# Replacements in a minibinder against a DUF4440 domain protein

The target is a DUF4440 domain-containing protein from Dyadobacter.

Target sequence: MKSKINGIPMKKIVLFSFLTFCSFCSYAQASFSRPQDATECSNTFFKAMLDEDTNMLNDILSDDFSIVSFDGQQVDREMLTQGVAQGYITVDSGMISSTRTKNYGDVGVITGTWNVRGKIENNSFQNAVTYTVVSVKKGGSWKISTVQLTPVR

Starting binder sequence: DNYVKIKLKDGSEITIELKERNGKLYLVAVYRGKDNMMQGKMEVTIEEFKELVKDFIKYLRENDMLEEPIEYSEEILKLLNQ

This is the structural model for those sequences.
């Protein structure tokens, strides 16, 4: 797409539209309480992927963390953090929706849908996946032990 | 820490950050709602960031959508007042 439409930079149109769309999501929702700590651990994972923040990933991922990617590949903690650190995988935008949390004391199971855009080895991708995040509270802090991503058809 | 945090009237939040990575500046925006989260980032100049943030806040105020006050980090407040 060209960098300008009707004299308005394409970048401003994209950013402003994204932000105004976000505000419409708020307008359509009923008032609600803040998310549980287990849920915030899951949200922090999605934010860390957006930010490409490997320090945050190291803080929230358990030592034995693994993720099953949308192509069925199991990726361990080091492979994920190195892939993020080296720019092999980036997240440019995403929509996390229909989030539900089941809390079992020190274990939280968070499910929902993630429509994500990004790049893998500089090739653009867009996927809609359902996700399951298993968070475990150890030593007073929540860590993520497992992420499962499943393609939505 | 360069952020603007905007609380909306239903209790949701929009956080807009200015982040540097590999010599480039990015606008990073996250909406957090009841059971959803919207996220995006885009490379920007300082002037693009300032213009967008000011325009978006004006939009929210004109449509009576935000709860005052807006929370600014100190560095971003200085930036927006330049």
């Amino acid at each position: 797409m060209k960098s300008k439409i009707n004299g308005i930079p394409m970048k401003k149109i994209v950013l402003f539209s994204f932000l105004t769309f976000c505000s419409f999501c708020s307008y359509a929702q009923a008032s609600f309480s803040r998310p549980q700590d287990a849920t915030e651990c899951s949200n922090t994972f999605f934010k860390a992927m957006l930010d490409e923040d490997t320090n945050m990933l190291n803080d929230i991922l358990s030592d034995d963390f693994s993720i099953v990617s949308f192509d069925g590949q199991q990726v361990d903690r080091e492979m994920l953090t190195q892939g993020v650190a080296q720019g092999y995988i980036t997240v440019d935008s995403g929509m996390i929706s229909s989030t539900r949390t089941k809390n079992y004391g020190d274990v939280g199971v968070i499910t929902g849908t993630w429509n994500v855009r990004g790049k893998i080895e500089n090739n653009s991708f867009q996927n809609a996946v359902t996700y399951t995040v298993v968070s475990v509270k150890k030593g007073g802090s929540w860590k993520i032990s497992t992420v499962q991503l499943t393609p939505v058809r | 820490d360069n952020y603007v945090k905007i609380k909306l009237k239903d209790g949701s939040e929009i956080t807009i950050e200015l982040k540097e990575r590999n010599g480039k500046l990015y606008l990073v925006a996250v909406y957090r709602g009841k059971d959803n989260m919207m996220q995006g980032k885009m490379e920007v100049t300082i002037e693009e960031f300032k213009e967008l943030v000011k325009d978006f806040i004006k939009y929210l105020r004109e449509n009576d959508m935000l709860e005052e006050p807006i929370e600014y980090s100190e560095e971003i407040l200085k930036l927006l007042n330049q």

All structures and outcomes here are computed predictions, and none has been confirmed by experiment.

## E17P

Q: What happens when proline replaces E17 in the binder's second strand?

A: The calculation strongly disfavors it. E17 forms a salt bridge with target K47, while with proline the binder cannot be placed reliably at all. Proline removes both the charge and a backbone NH, so a disrupted strand may matter as much as the lost bridge. The starting design remains the running best.

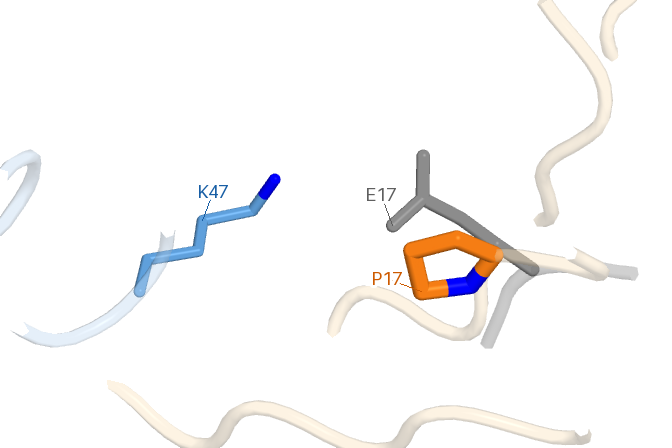
E17P beside target K47, with the old side chain gray, the new one orange and target residues blue. Here and below, any dashes link polar atoms that lie close in one sampled model; some don't hold up in repeat predictions, and the text doesn't count them.

## I16R

Q: How does arginine fare in place of I16, on the same strand?

A: The calculation is indifferent, and the running best stands. I16 rests against target L19, whereas arginine finds no lasting partner. Binder L27, V28 and A29 also lose nonpolar contacts, while binder R21 gains a hydrogen bond to the backbone of target D51. The contacts do not explain why these losses cost so little.

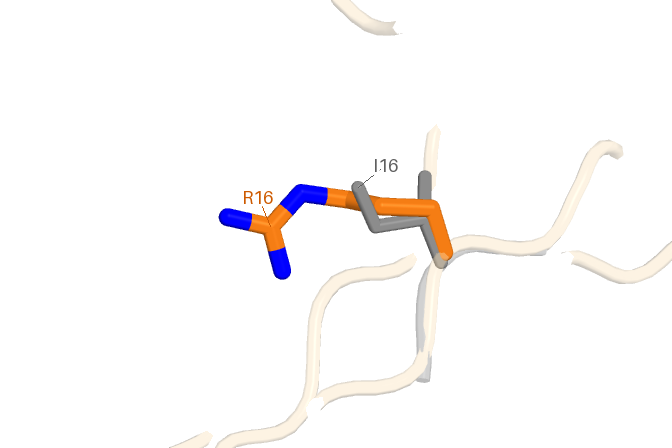
I16R, with the old binder laid onto the new pose and no target residue near enough to draw.

## L52Q

Q: What does glutamine do at L52, in the binder's first helix?

A: This variant is disfavored and set aside. Leucine lies against target L15, F16 and L19. Glutamine instead hydrogen-bonds to the backbone of target K11 and touches K12, and the binder settles in a different position. A polar amide is probably a poor substitute against that greasy patch.

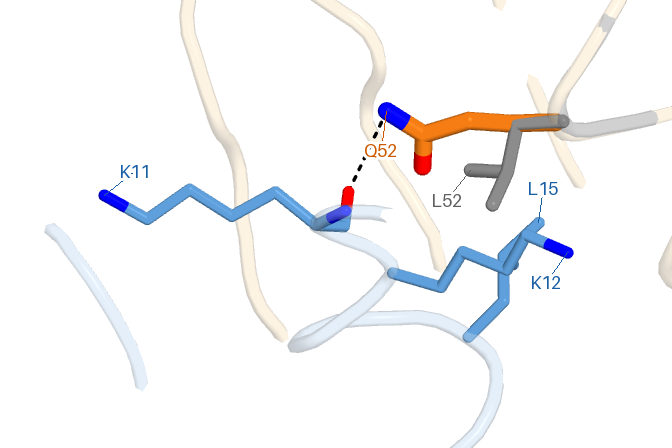
L52Q with target K11, K12 and L15, the old binder laid onto the new pose.

## M37Y

Q: How is tyrosine received at M37, in the binder's fourth strand?

A: The calculation disfavors it, so methionine stays. M37 touches target N43, F46, K47 and I96 and pairs with the I96 backbone. Tyrosine keeps the pairing but loses F46 and K47, and binder V28 loses target L50. The rigid ring may fit this space less easily than a nonaromatic side chain.

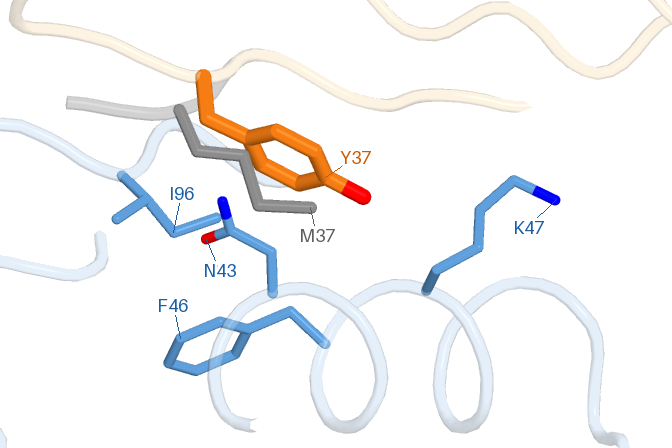
M37Y among target N43, F46, K47 and I96.

## G11V

Q: What follows from valine at G11, in the binder's second strand?

A: The calculation sees no real difference, and the replacement is not kept. Glycine only grazes target F32, and valine makes no consistent contact. The position seems too peripheral for extra nonpolar bulk to count.

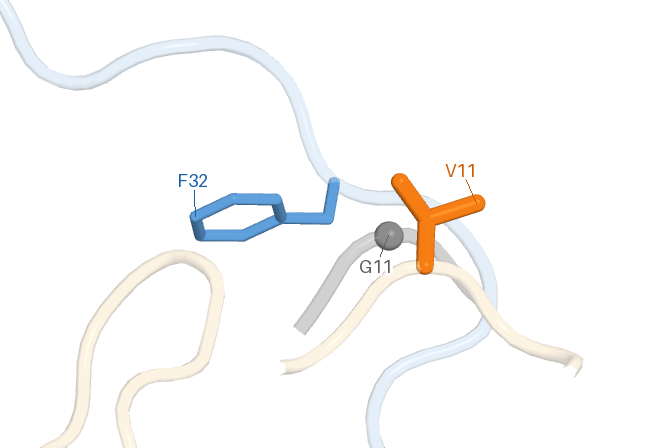
G11V near target F32.

## E48P

Q: What is the effect of proline at E48, in the binder's first helix?

A: It is heavily disfavored and is dropped. E48 lies along target K11 and forms a salt bridge with it, but the variant yields no trustworthy complex. Proline removes the charge and can distort a helix, and this variant cannot separate the two effects.

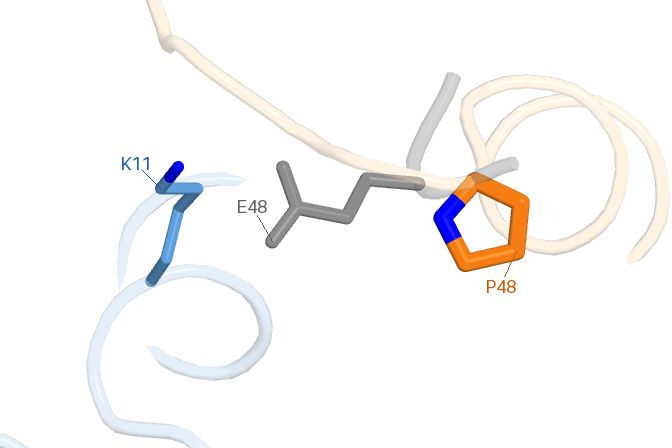
E48P and target K11, with the variant laid onto the earlier design's pose.

## E51D

Q: Does shortening the acid at binder E51 matter?

A: The calculation rates the two about equally, so E51 stays. Aspartate keeps the salt bridge to target K12 and gives up the close packing against it, which binder D55 picks up on the same helix. A flexible lysine can presumably reach either acid.

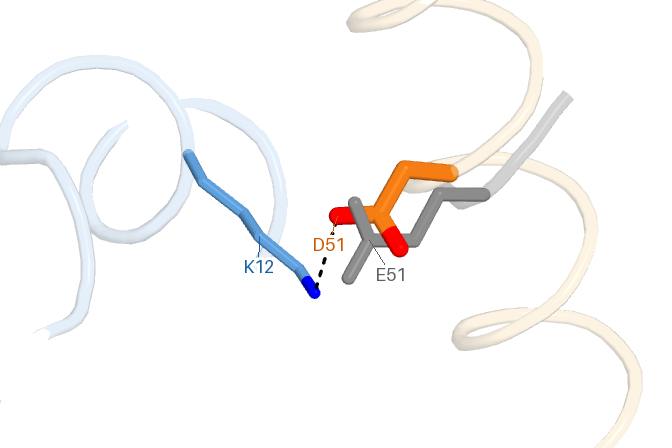
E51D beside target K12.

## M38L

Q: How does leucine compare with M38, in the binder's fourth strand?

A: It is neither favored nor disfavored, and the running best is unchanged. Methionine touches target F18, F21, C22 and M95, and leucine retains all but C22. A similarly sized nonpolar side chain appears to cover much the same surface.

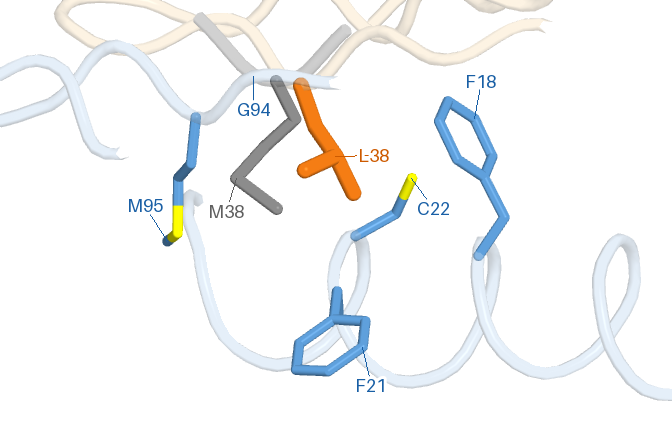
M38L among target F18, F21, C22, G94 and M95.

## Y31A

Q: What comes of replacing Y31, in the binder's third strand, with alanine?

A: The calculation favors this variant, which becomes the running best. Tyrosine contacts target C22, C25 and S26, with hydrogen bonds to Q29 and the S26 backbone. Alanine gives these up and sits against target F18 and F21, while binder L8, S12 and I14 all gain contact with target C22. Although a few contacts elsewhere are lost, removing the ring seems to let the target helix nestle better against the binder's sheet.

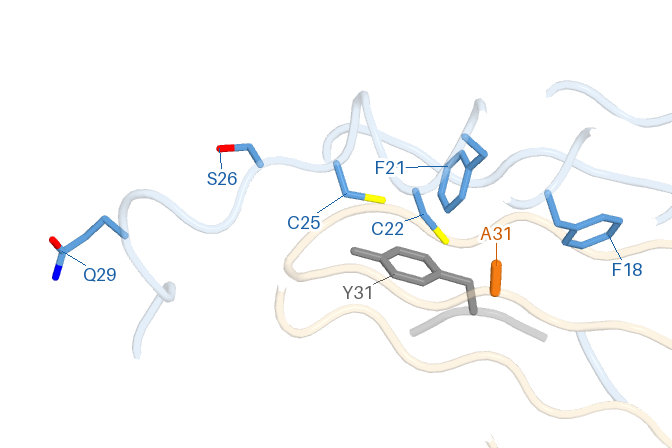
Y31A with target F18, F21, C22, C25, S26 and Q29.

## M37I

Q: With Y31A in place, how does isoleucine do at binder M37?

A: The calculation shows no clear preference, so M37 is retained. Methionine now touches only target N43 and I96. Isoleucine loses N43 but keeps both the side-chain contact and the backbone pairing with I96, while binder D35 loses its hydrogen bonds to target T99. Tyrosine also kept the pairing, so its poorer result may reflect bulk, though it was tried before Y31A.

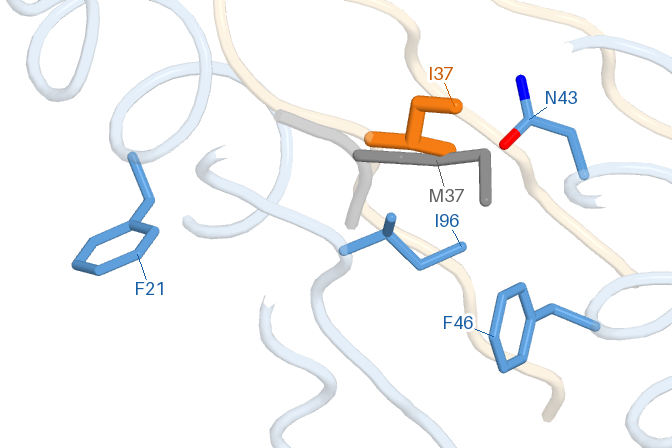
M37I with target F21, N43, F46 and I96.

## V44D

Q: What does aspartate do at V44, in the loop after the binder's fourth strand?

A: The replacement is disfavored by the calculation and discarded. Valine only brushes target K11, and aspartate forms no stable contact, even with that lysine nearby. Farther away, binder A31 loses target F18, and binder L8 and S12 lose target C22. The cost may be indirect, perhaps through the binder's own packing.

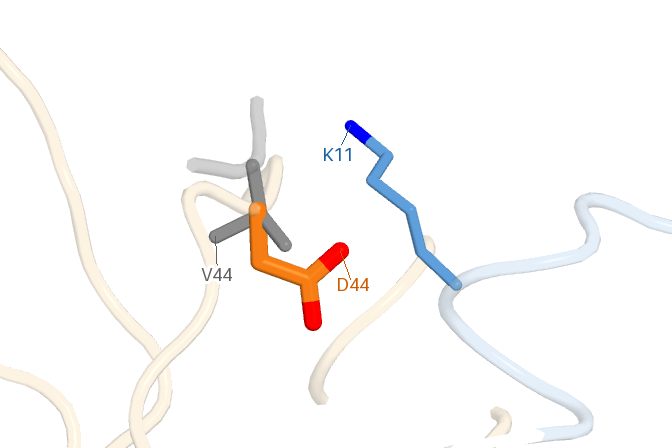
V44D near target K11.

## M38N

Q: How does a small polar residue, asparagine, fare at binder M38?

A: The outcome is essentially level, and methionine stays. Asparagine keeps target F18 and M95, loses F21 and adds a hydrogen bond to the F18 backbone. The binder moves, and its L8, S12 and I14 lose target C22. The new bond may offset these losses.

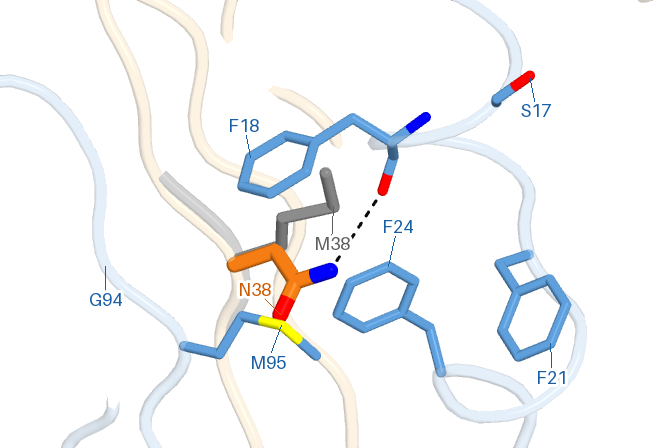
M38N with target S17, F18, F21, F24, G94 and M95.

## M42R

Q: What happens with arginine at M42, in the binder's fourth strand?

A: The calculation disfavors it, leaving the running best as it is. Like methionine, arginine touches target K11 and V14, and it adds a hydrogen bond to the K11 backbone. However, binder E43 loses its hydrogen bond to that lysine, and binder E48 loses its salt bridge. A second positive charge here plausibly unsettles the network around target K11.

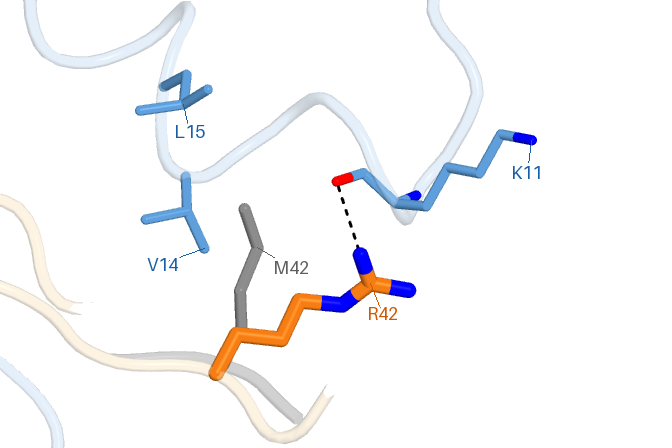
M42R beside target K11, V14 and L15.

## M38Q

Q: And glutamine at binder M38?

A: It comes out even in the calculation and is not carried forward. Glutamine touches target F18, F21 and M95, just as methionine does. With leucine and asparagine also neutral, the position appears to accept moderately sized side chains, polar or not.

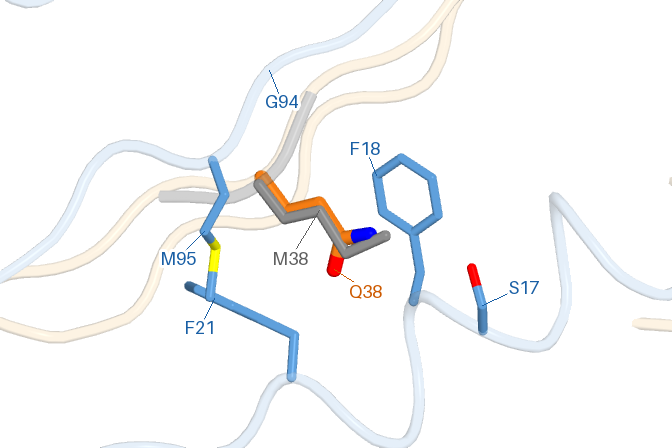
M38Q with target S17, F18, F21, G94 and M95.

## Q39M

Q: How does methionine compare with Q39, in the binder's fourth strand?

A: Methionine is favored, and Y31A/Q39M becomes the running best. Both residues pair with the backbone of target G94 and touch F46, L50 and G94. Methionine trades contact with target I96 for K47. The site is largely nonpolar, so a flexible chain of similar length probably suits it better without an amide to bury.

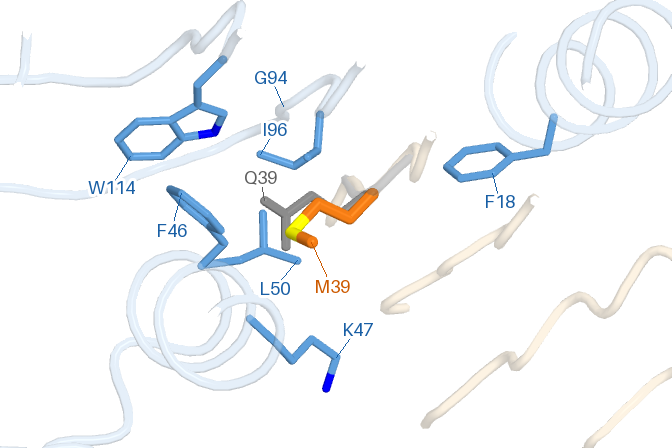
Q39M among target F18, F46, K47, L50, G94, I96 and W114.

## G33K

Q: What does lysine bring at G33, in the loop after the binder's third strand?

A: The calculation disfavors the variant, so glycine stays. G33 only skims target F21, C25 and Y27, whereas lysine lies against C22 and C25 and hydrogen-bonds to the C22 backbone. Meanwhile, binder D35 loses its backbone pairing with target S98, binder L8 loses target C22, and binder I16 loses target L15. The long side chain may crowd this spot or alter the loop's shape.

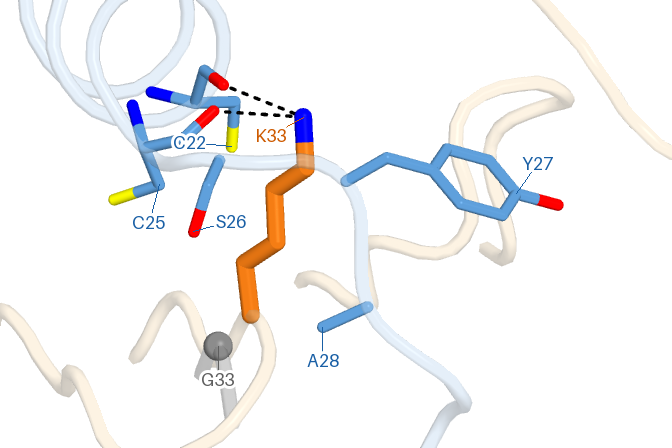
G33K with target C22, C25, S26, Y27 and A28.

## M39I

Q: What results when isoleucine replaces the binder's new M39?

A: It is strongly disfavored by the calculation, and M39 is kept. Isoleucine preserves the pairing with target G94 and the contact with L50, but no longer reaches F46 or K47. Glutamine and methionine both reach F46, which suggests that length and shape matter here as well as nonpolar character.

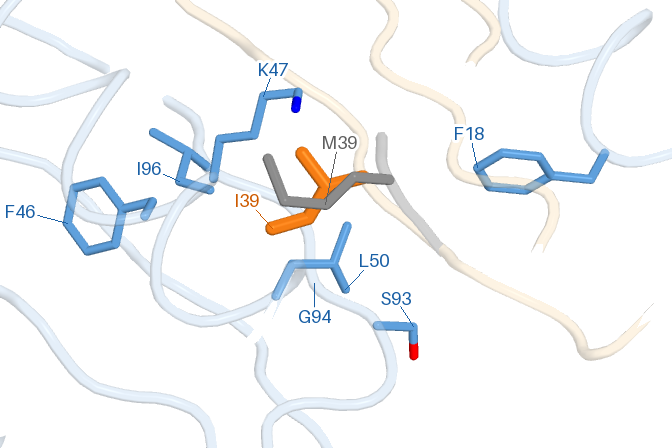
M39I among target F18, F46, K47, L50, S93, G94 and I96.

## D35G

Q: How does glycine fare at D35, in the loop leading into the binder's fourth strand?

A: The calculation disfavors it, and the running best holds. D35 pairs its backbone with target S98 and T99 and leans on T99. Glycine's backbone hydrogen-bonds to target N43 and T99, but that pairing and packing disappear, and binder M39 loses target K47. A more flexible loop probably holds the strand in place less well.

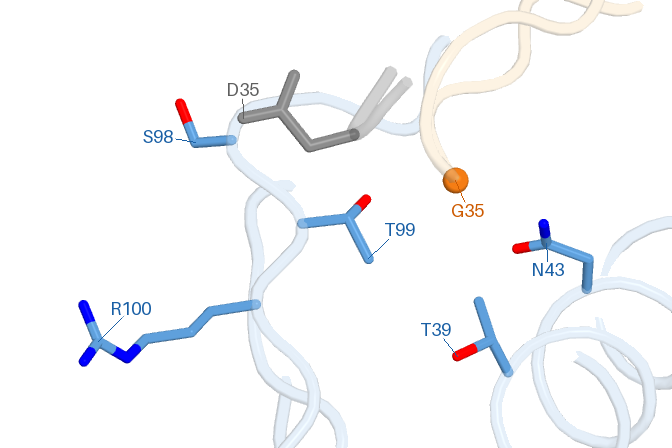
D35G with target T39, N43, S98, T99 and R100.

## The best design

The best design is Y31A/Q39M. The calculation favors it over the start by a large margin, and its interface is predicted with confidence.

Final binder sequence: DNYVKIKLKDGSEITIELKERNGKLYLVAVARGKDNMMMGKMEVTIEEFKELVKDFIKYLRENDMLEEPIEYSEEILKLLNQ

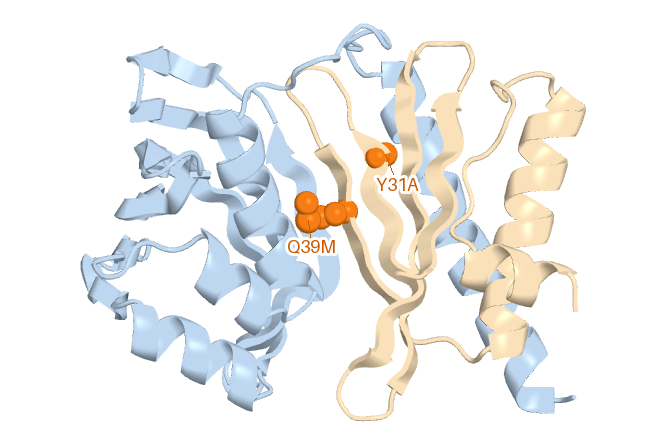
The whole final complex, with the target pale blue, the binder pale orange and the side chains that differ from the start as orange spheres.

## What this target wants from a binder

The predictions favor a binder whose fourth strand and preceding loop pair with the target's backbone: binder 35 with target S98 and T99, 37 with I96, 39 with G94, and 41 with D92. Position 39 does best with a long, unbranched, nonpolar side chain that reaches target F46, K47 and L50. Position 37 accepts methionine or isoleucine, and 38 takes methionine, leucine, asparagine or glutamine.

Against the target helix bearing F18, F21 and C22, the predictions favor small residues, with alanine at binder 31 and glycine at 33. They also favor keeping binder V44 and D35, along with nonpolar M42 and L52 near target K11. Binder F56, Y59, L60 and M65 together cover target L15, F16 and L19, though they were not varied. Acids at binder 17, 48 and 55 form modelled salt bridges with target K47, K11 and K12, respectively.

Among the replacements tried, the predictions argue most strongly against proline at binder 17 or 48 and isoleucine at 39. They also weigh against tyrosine at 31 or 37, lysine at 33, glycine at 35, arginine at 42, aspartate at 44 and glutamine at 52.